# Nanobody recognition of an alpha/beta fold hydrolase

The target was an alpha/beta fold hydrolase from Eubacteriales, or possibly one domain of it.

Target sequence: MYKGYAIKNSMEINYIDNQILDSQKIPLVICPGLSEECTDYESIIKTLSDRRCVALSFRGRGNSSNADDGYTLEKHIEDIELVANDLRLNKFCLMGYSRGVSYALGYAISNLNKIRGLIVGEYPAEHKNMNKGWAKEQMDVYNRHDLSVSITYDVLKNIEIDSKYKDFSTDLNKVKCPTLILKGEKEDTLLSKCDISKYINNLGSKSIRIEKFSNSGHDIMTSELFQMILSIKNFLNYIDSTNL

The site comprised two largely helical stretches, Thr39 to Thr47 and Met221 to Lys233, with nearby loop residues including Glu37, Asp146 and Leu147. The binder was a nanobody of 126 residues, numbered sequentially rather than by an antibody scheme.

Starting nanobody: EVQLVESGGGLVQPGGSLRLSCAASGRTSGINHEAWFRQAPGQEREFVAGIEVSSGATLYADSVRGRFTNSRDNSKNTLYLQMNSLRAEDTAVYYCAAFLPSRGRGSSLRLSDIYWGQGTLVTVSS

Predicted structure:
């Protein structure tokens, strides 16, 4: 597993890359959730050993730089662009999980010619803003559960301040590539039936697959990792069969 | 701590069969996934087969699907790999892996959070 940095000015964006460079199969790029970093996807990337897989750490997470210039949706989208450009990835599939879906959707809508497939992990077609006090509440949750996370209070606070609500439903018709939606079925899922309907009704894609995970809520990876990987692998193989 | 002990490796001719075992002991209650990986000389460790402990659902690498069967005896905390129709390219050290997710974060499947066995050598040679 190669560990690299995509660098522009003072920003260094850390990523991991399995360096399967001799594959003719479409590469996968993974956008982690709020407090996750690229190494949280190492096992998934090792299991998907038939193609190039890359996961990044967004600004202020893991070994990526803290940002002086903000934590807006647009700045997180720039992090994806920086990694894709550093690796010279001109055609790839993009996956987001949880809040990482917001960043992946924003990137895909602005880079339609590069995205051959989209994977949506457990998040509605929106970028959520945060109420005042959210950063403290989130840090208290991490402390109560004795969690080892690299994200700091200062980064959470900047995300709270800089996050403005965006509803992607009005732009989803631009996304025409095949799309896979991963939905947990238990109570803590972040994808309601209404959220699924928004994706189905607004995506411009001719191929929308919804995989439901009956033994999982929001965190499919903890309960049904291999079934989730199988869904992803089947989807990526489908894209390979329809692309040159 | 979780301790994993593989057994059942050995020398076998092409077309032959072997059955690997991996016994788990210690603090096993948090294990939700188990897998077999293998490492050929000079290569990176590669995924072979995985199983979800609670459901029994399995995933196989394309190179072994149809020839290998992954199974688990939950009463013995023992993972098995039945390897049939063995080929020279199956020669490797086979490792058992147990996945223990990070508390509260729920999704952390870093390689550093995986418990590994010592490995068992499988040699396929005529």

All structures and binding outcomes were computational estimates, and none was measured. Each design was built on and compared with the current lead, initially the starting nanobody.

## The CDR1 and CDR2 face and the base of CDR3

After H33Y in CDR1 and A57T in CDR2, the predicted affinity was far lower. The binder's His33 had rested against the target's Ser223, Leu225 and Phe226, and its Ala57 against Gln227. The variant could not be placed reliably on the target, so its contacts offered no explanation, and it was set aside.

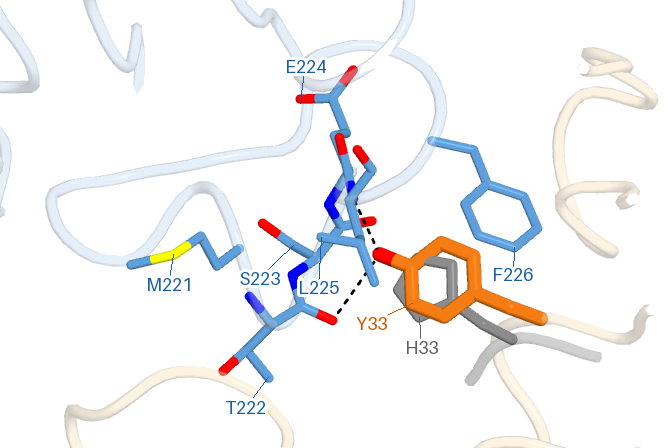
The H33Y replacement beside target residues Met221 to Phe226, with the old side chain in gray, the new one in orange and the target in blue. The close-ups each come from a single predicted structure, whose polar contacts are dashed; the text goes by what most predictions agree on, which may be fewer bonds.

I114L, at the base of CDR3, was a predicted gain for binding and became the current lead. Both isomers only grazed the target's Ser43. Elsewhere, framework Glu44 gained a hydrogen bond to the backbone of target Met1, while the binder's Ser107 lost one to target Asp219. The local contacts did not explain the gain, which may have been indirect.

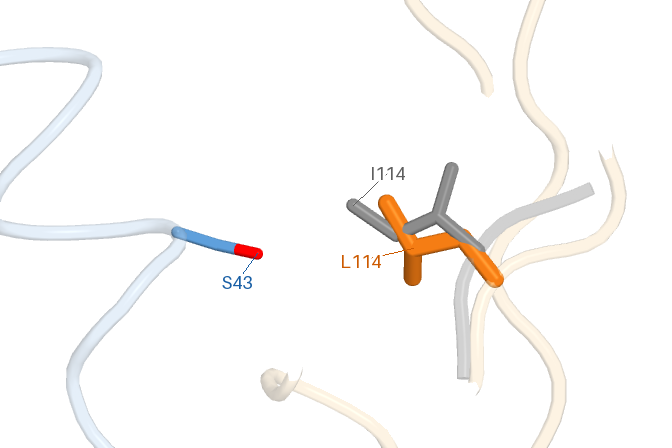
I114L beside target Ser43.

A57T was next evaluated alone, and the resulting nanobody was predicted to bind about as tightly as the current lead, which was retained. Threonine lay against the target's Gln227 as alanine had, its added methyl and hydroxyl finding no new partner.

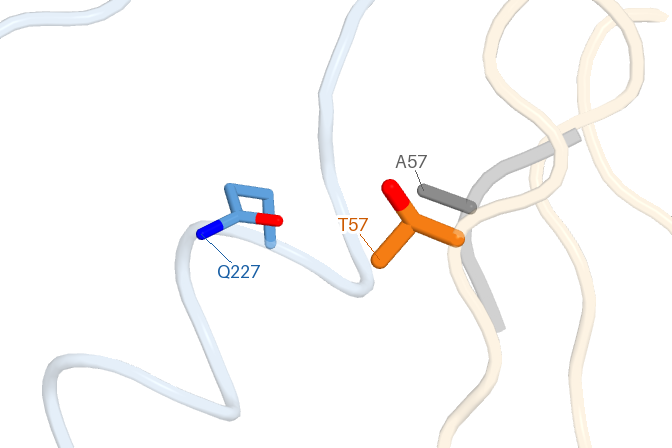
A57T beside target Gln227.

The variant combining N32L in CDR1 with A57T showed better predicted binding and became the current lead. The binder's Asn32 had hydrogen-bonded to the backbone of target Thr222, whereas leucine packed against that residue; Thr57 stayed on Gln227. The binder's His33 moved its backbone-directed bond from Leu225 to Thr222 and left Ser223, and framework Phe37 met target Lys46. Since A57T alone had been neutral, N32L was the likelier cause, perhaps by supplying nonpolar contact while His33 took over the bond.

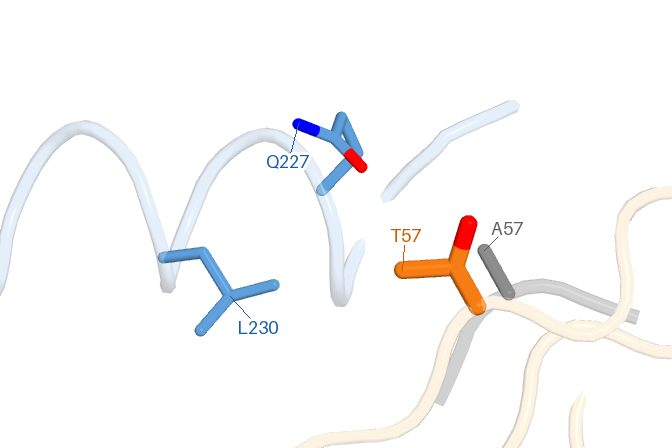
A57T beside target Gln227 and Leu230.

## CDR2 and the CDR3 loop

After E52M in CDR2 and R105T in CDR3, the expected affinity was much lower, and neither was kept. The binder's Glu52 had hydrogen-bonded to the target backbone at Leu225, Phe226 and Gln227. Methionine preserved the packing on Glu224 and Phe226 but made none of these bonds, its thioether being a poor acceptor. Position 105 touched the Leu147 region only lightly with either residue. The lost bonds were a plausible cause, although the replacements were not separated.

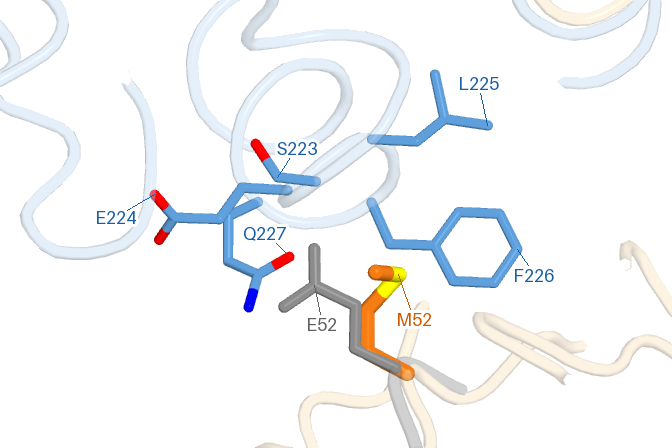
E52M beside target residues Ser223 to Gln227.

R110G with S112D, both in CDR3, was a large predicted loss for binding and was discarded. The binder's Arg110 had formed salt bridges with target Glu37 and Asp40 and a hydrogen bond with Thr39, all beyond the reach of glycine. Ser112 had brushed target Glu42, while aspartate had no stable partner. Removing a positive charge and adding a negative one probably suited this acidic patch poorly.

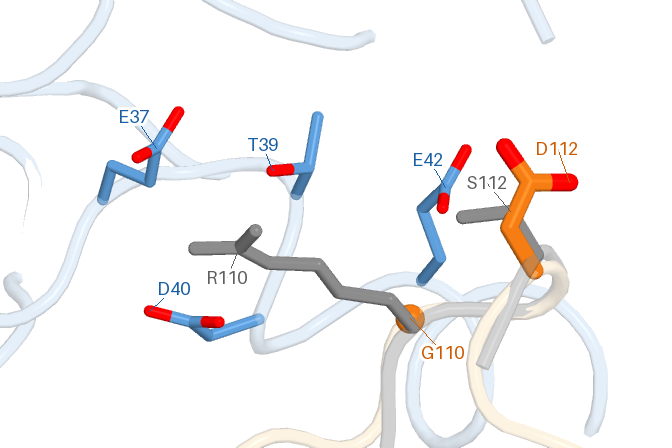
R110G and S112D beside target Glu37, Thr39, Asp40 and Glu42.

When L114S was evaluated, the resulting nanobody was predicted to bind far more loosely than the current lead, which therefore stood. Serine gave up only a faint contact with target Ser43, but the binder's Phe99 also left Leu225 and Phe226, and its Leu109 lost a backbone-to-backbone bond with Ser43. A large nonpolar residue at 114 may thus have supported the shape of CDR3, with leucine fitting better than isoleucine.

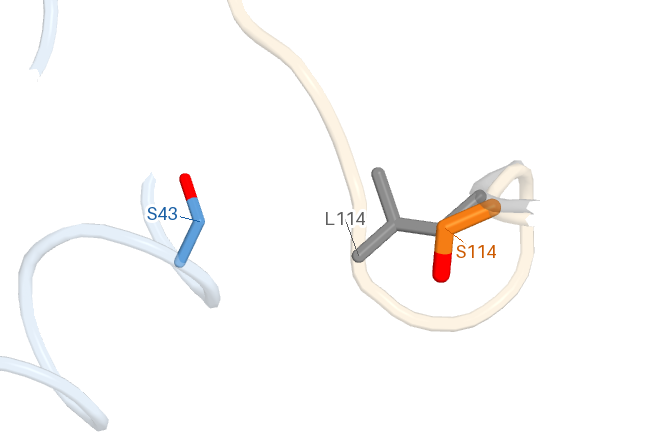
L114S beside target Ser43.

The variant with L111Y and S112T in CDR3 showed much poorer predicted binding and was not retained. The binder's Leu111 had packed against target Glu42 and Lys46, bonding to Glu42 through its backbone. Tyrosine only skimmed Asp40 and Thr222, and Thr112 made no lasting contact. The whole nanobody shifted, and framework Phe37, Glu44 and Arg45 lost their interactions with Lys46. The aromatic ring may have been too bulky, though threonine could have contributed.

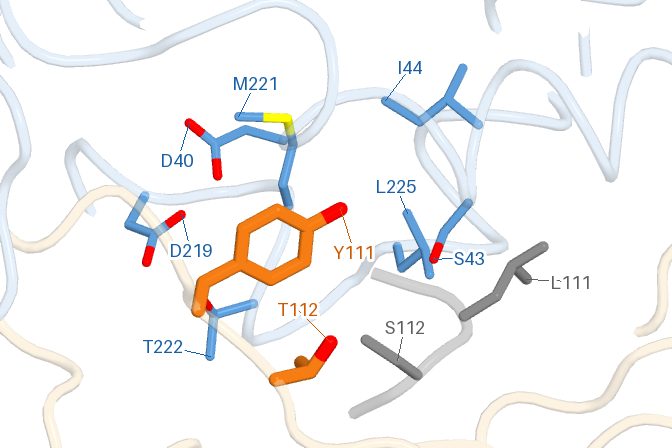
L111Y and S112T, with the old binder laid onto the new pose, near target Asp40, Ser43, Ile44 and Thr222.

After F99I and L109V in CDR3, the computed affinity was far lower, and the lead was unchanged. The binder's Phe99 had covered target Ser43, Leu225 and Phe226, while its Leu109 reached Ile44, Met221 and Leu225. Isoleucine made only glancing contact, and valine kept a backbone bond to Ser43 but lost the packing. These smaller, beta-branched residues probably underfilled the hydrophobic surface between the helices.

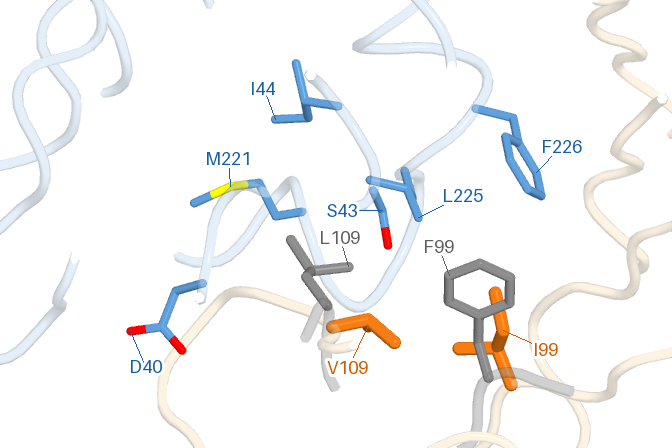
F99I and L109V beside target Ser43, Ile44, Met221, Leu225 and Phe226.

## The surface around target Phe226

H33Y, made alone, was a predicted loss for binding and was dropped. Histidine had bonded to the backbone of target Thr222; tyrosine bonded to the backbone from Thr222 through Leu225 and still packed on Leu225 and Phe226. However, the binder's Phe37, Phe47 and Glu52 lost packing on Lys46, Phe226 and Glu224, respectively. The larger ring seemed to gain its bonds at the expense of the surrounding fit.

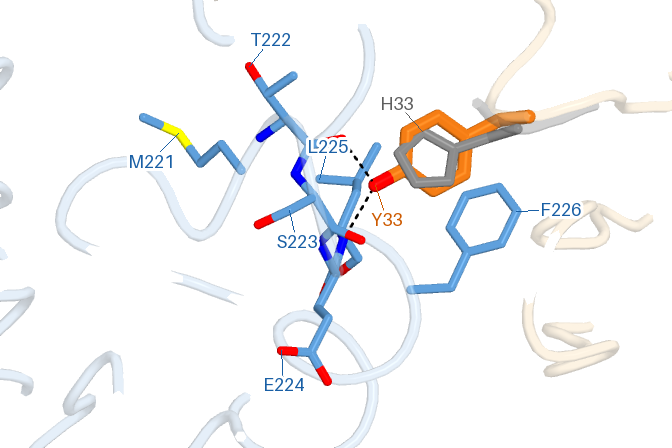
H33Y beside target residues Met221 to Phe226.

G50Y and T57N were evaluated together in CDR2, giving a far looser predicted binder than the current lead, and were abandoned. Tyrosine packed on target Leu225 and Phe226, where glycine had scarcely reached Phe226, and Asn57 contacted Phe226 in place of Gln227. The binder's His33 and Phe47 both lost Phe226, suggesting that the new side chains crowded out established partners.

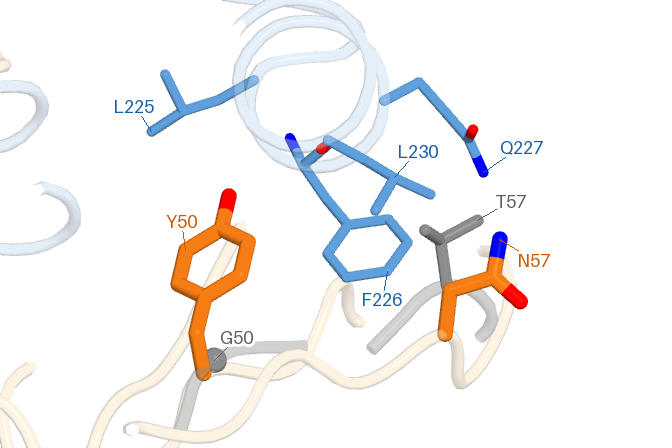
G50Y and T57N beside target Leu225, Phe226, Gln227 and Leu230.

The variant with I51V and E52N in CDR2 showed essentially unchanged predicted binding and did not displace the lead. Position 51 remained marginal to target Phe226. Asn52 gave up the glutamate's backbone bonds but bonded to the backbone of target Ser223 and packed on Gln227, to which the binder's Ser55 also gained a bond. Compared with the methionine design, this suggested that hydrogen bonding mattered more than charge at 52.

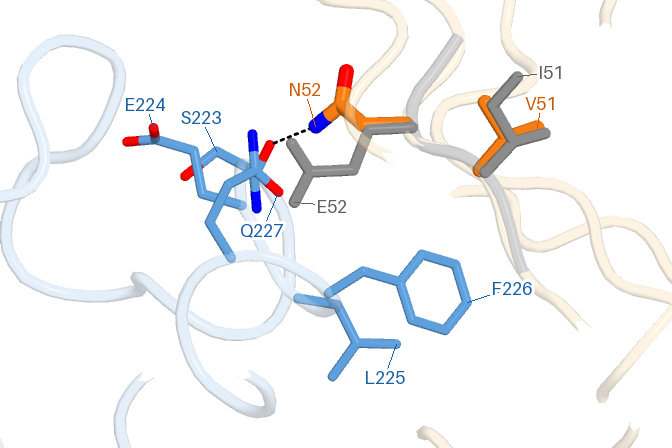
I51V and E52N beside target residues Ser223 to Gln227.

## Around target Thr222 and Phe226

After G106H and S107L in CDR3, the predicted affinity was higher, and this design became the current lead. The binder's Gly106 had lightly touched target Asp219 and Thr222, and its Ser107 target Asp40. Histidine now packed on Leu147 and leucine on Thr222, while the binder's His33 added contact with Ser223 and a bond to the Met221 backbone. The larger side chains plausibly filled unused space, though neither was tested alone.

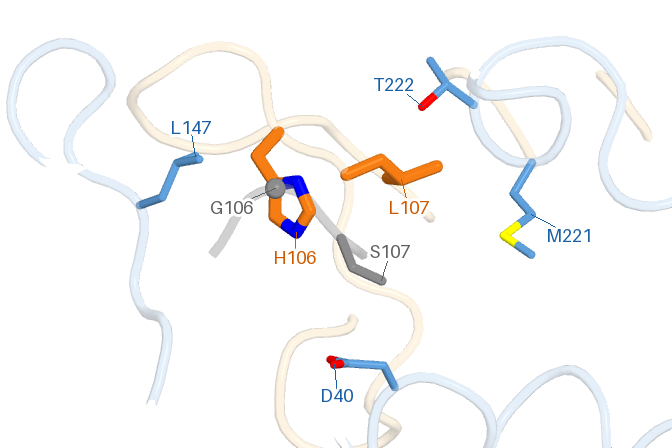
G106H and S107L beside target Asp40, Leu147, Met221 and Thr222.

A35I, in CDR1, was a predicted loss for binding and was not adopted. Isoleucine packed against target Phe226, which alanine had hardly reached. Yet the binder's Phe99 moved from Ser43 and Leu225 toward Thr222, and its His33 left Ser223. Despite new CDR3 bonds to target Asp40, the added bulk apparently disturbed a better arrangement.

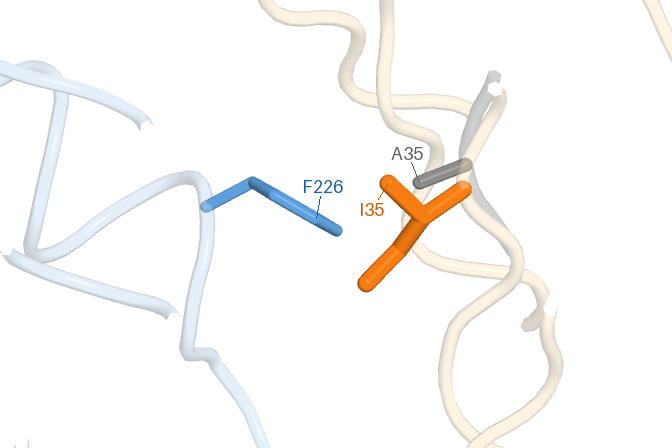
A35I beside target Phe226.

L32R and L107S were evaluated together, and the resulting nanobody was predicted to bind more loosely than the current lead, which was kept. Both positions still packed on target Thr222. The binder's His33, however, traded its bonds to the Met221 and Thr222 backbone for one to Leu225, and its Phe37 lost target Lys46. Nonpolar neighbors may have suited Thr222 better, but the effects could not be apportioned.

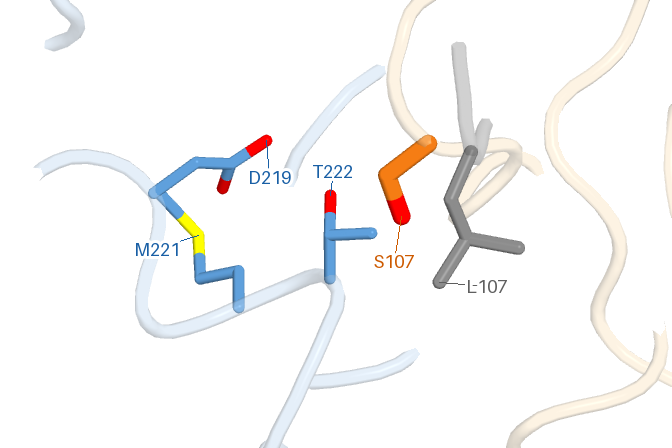
L107S beside target Asp219, Met221 and Thr222.

## The assembled interface

The best design carried N32L, A57T, G106H, S107L and I114L. Its interface was modelled with confidence, and it was predicted to bind far better than the starting nanobody.

Final nanobody: EVQLVESGGGLVQPGGSLRLSCAASGRTSGILHEAWFRQAPGQEREFVAGIEVSSGTTLYADSVRGRFTNSRDNSKNTLYLQMNSLRAEDTAVYYCAAFLPSRGRHLSLRLSDLYWGQGTLVTVSS

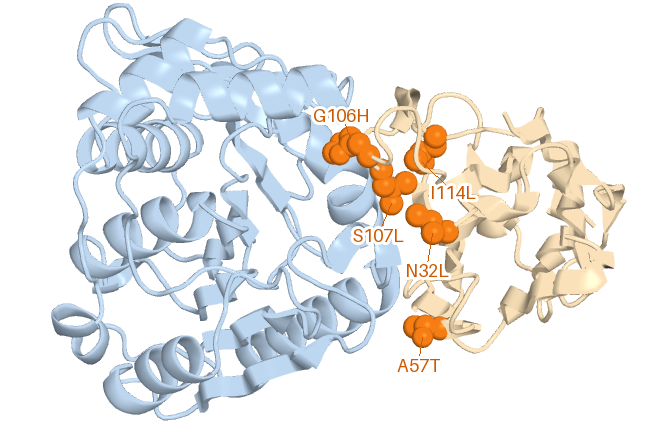
The final complex, with the target in pale blue, the binder in pale orange and side chains differing from the start as orange spheres.

The predictions favored a snug hydrophobic center, with the binder's Phe47, Leu59, Phe99 and Leu109 covering the surface formed by target Ile44, Met221, Leu225 and Phe226. Around it, they favored histidine at binder position 33 and a hydrogen-bonding residue at 52 to meet the target backbone, leucines at 32 and 107 against Thr222, and His106 against Leu147. The target's acidic Glu37 and Asp40 suited the binder's Arg110, while its Lys46 was held by Leu111 and framework residues including Glu44. Leucine was preferred at 114, probably as loop support, and 57 accepted alanine or threonine.

The predictions argued against extra bulk at binder positions 33 and 35 and a small polar residue at 114. Less certainly, because these came from paired replacements, they disfavored tyrosine at 50 or 111, methionine at 52, smaller residues at 99 and 109, and loss of positive charge facing the acidic patch. New contacts did not improve predicted binding where they displaced the existing packing around target Leu225 and Phe226.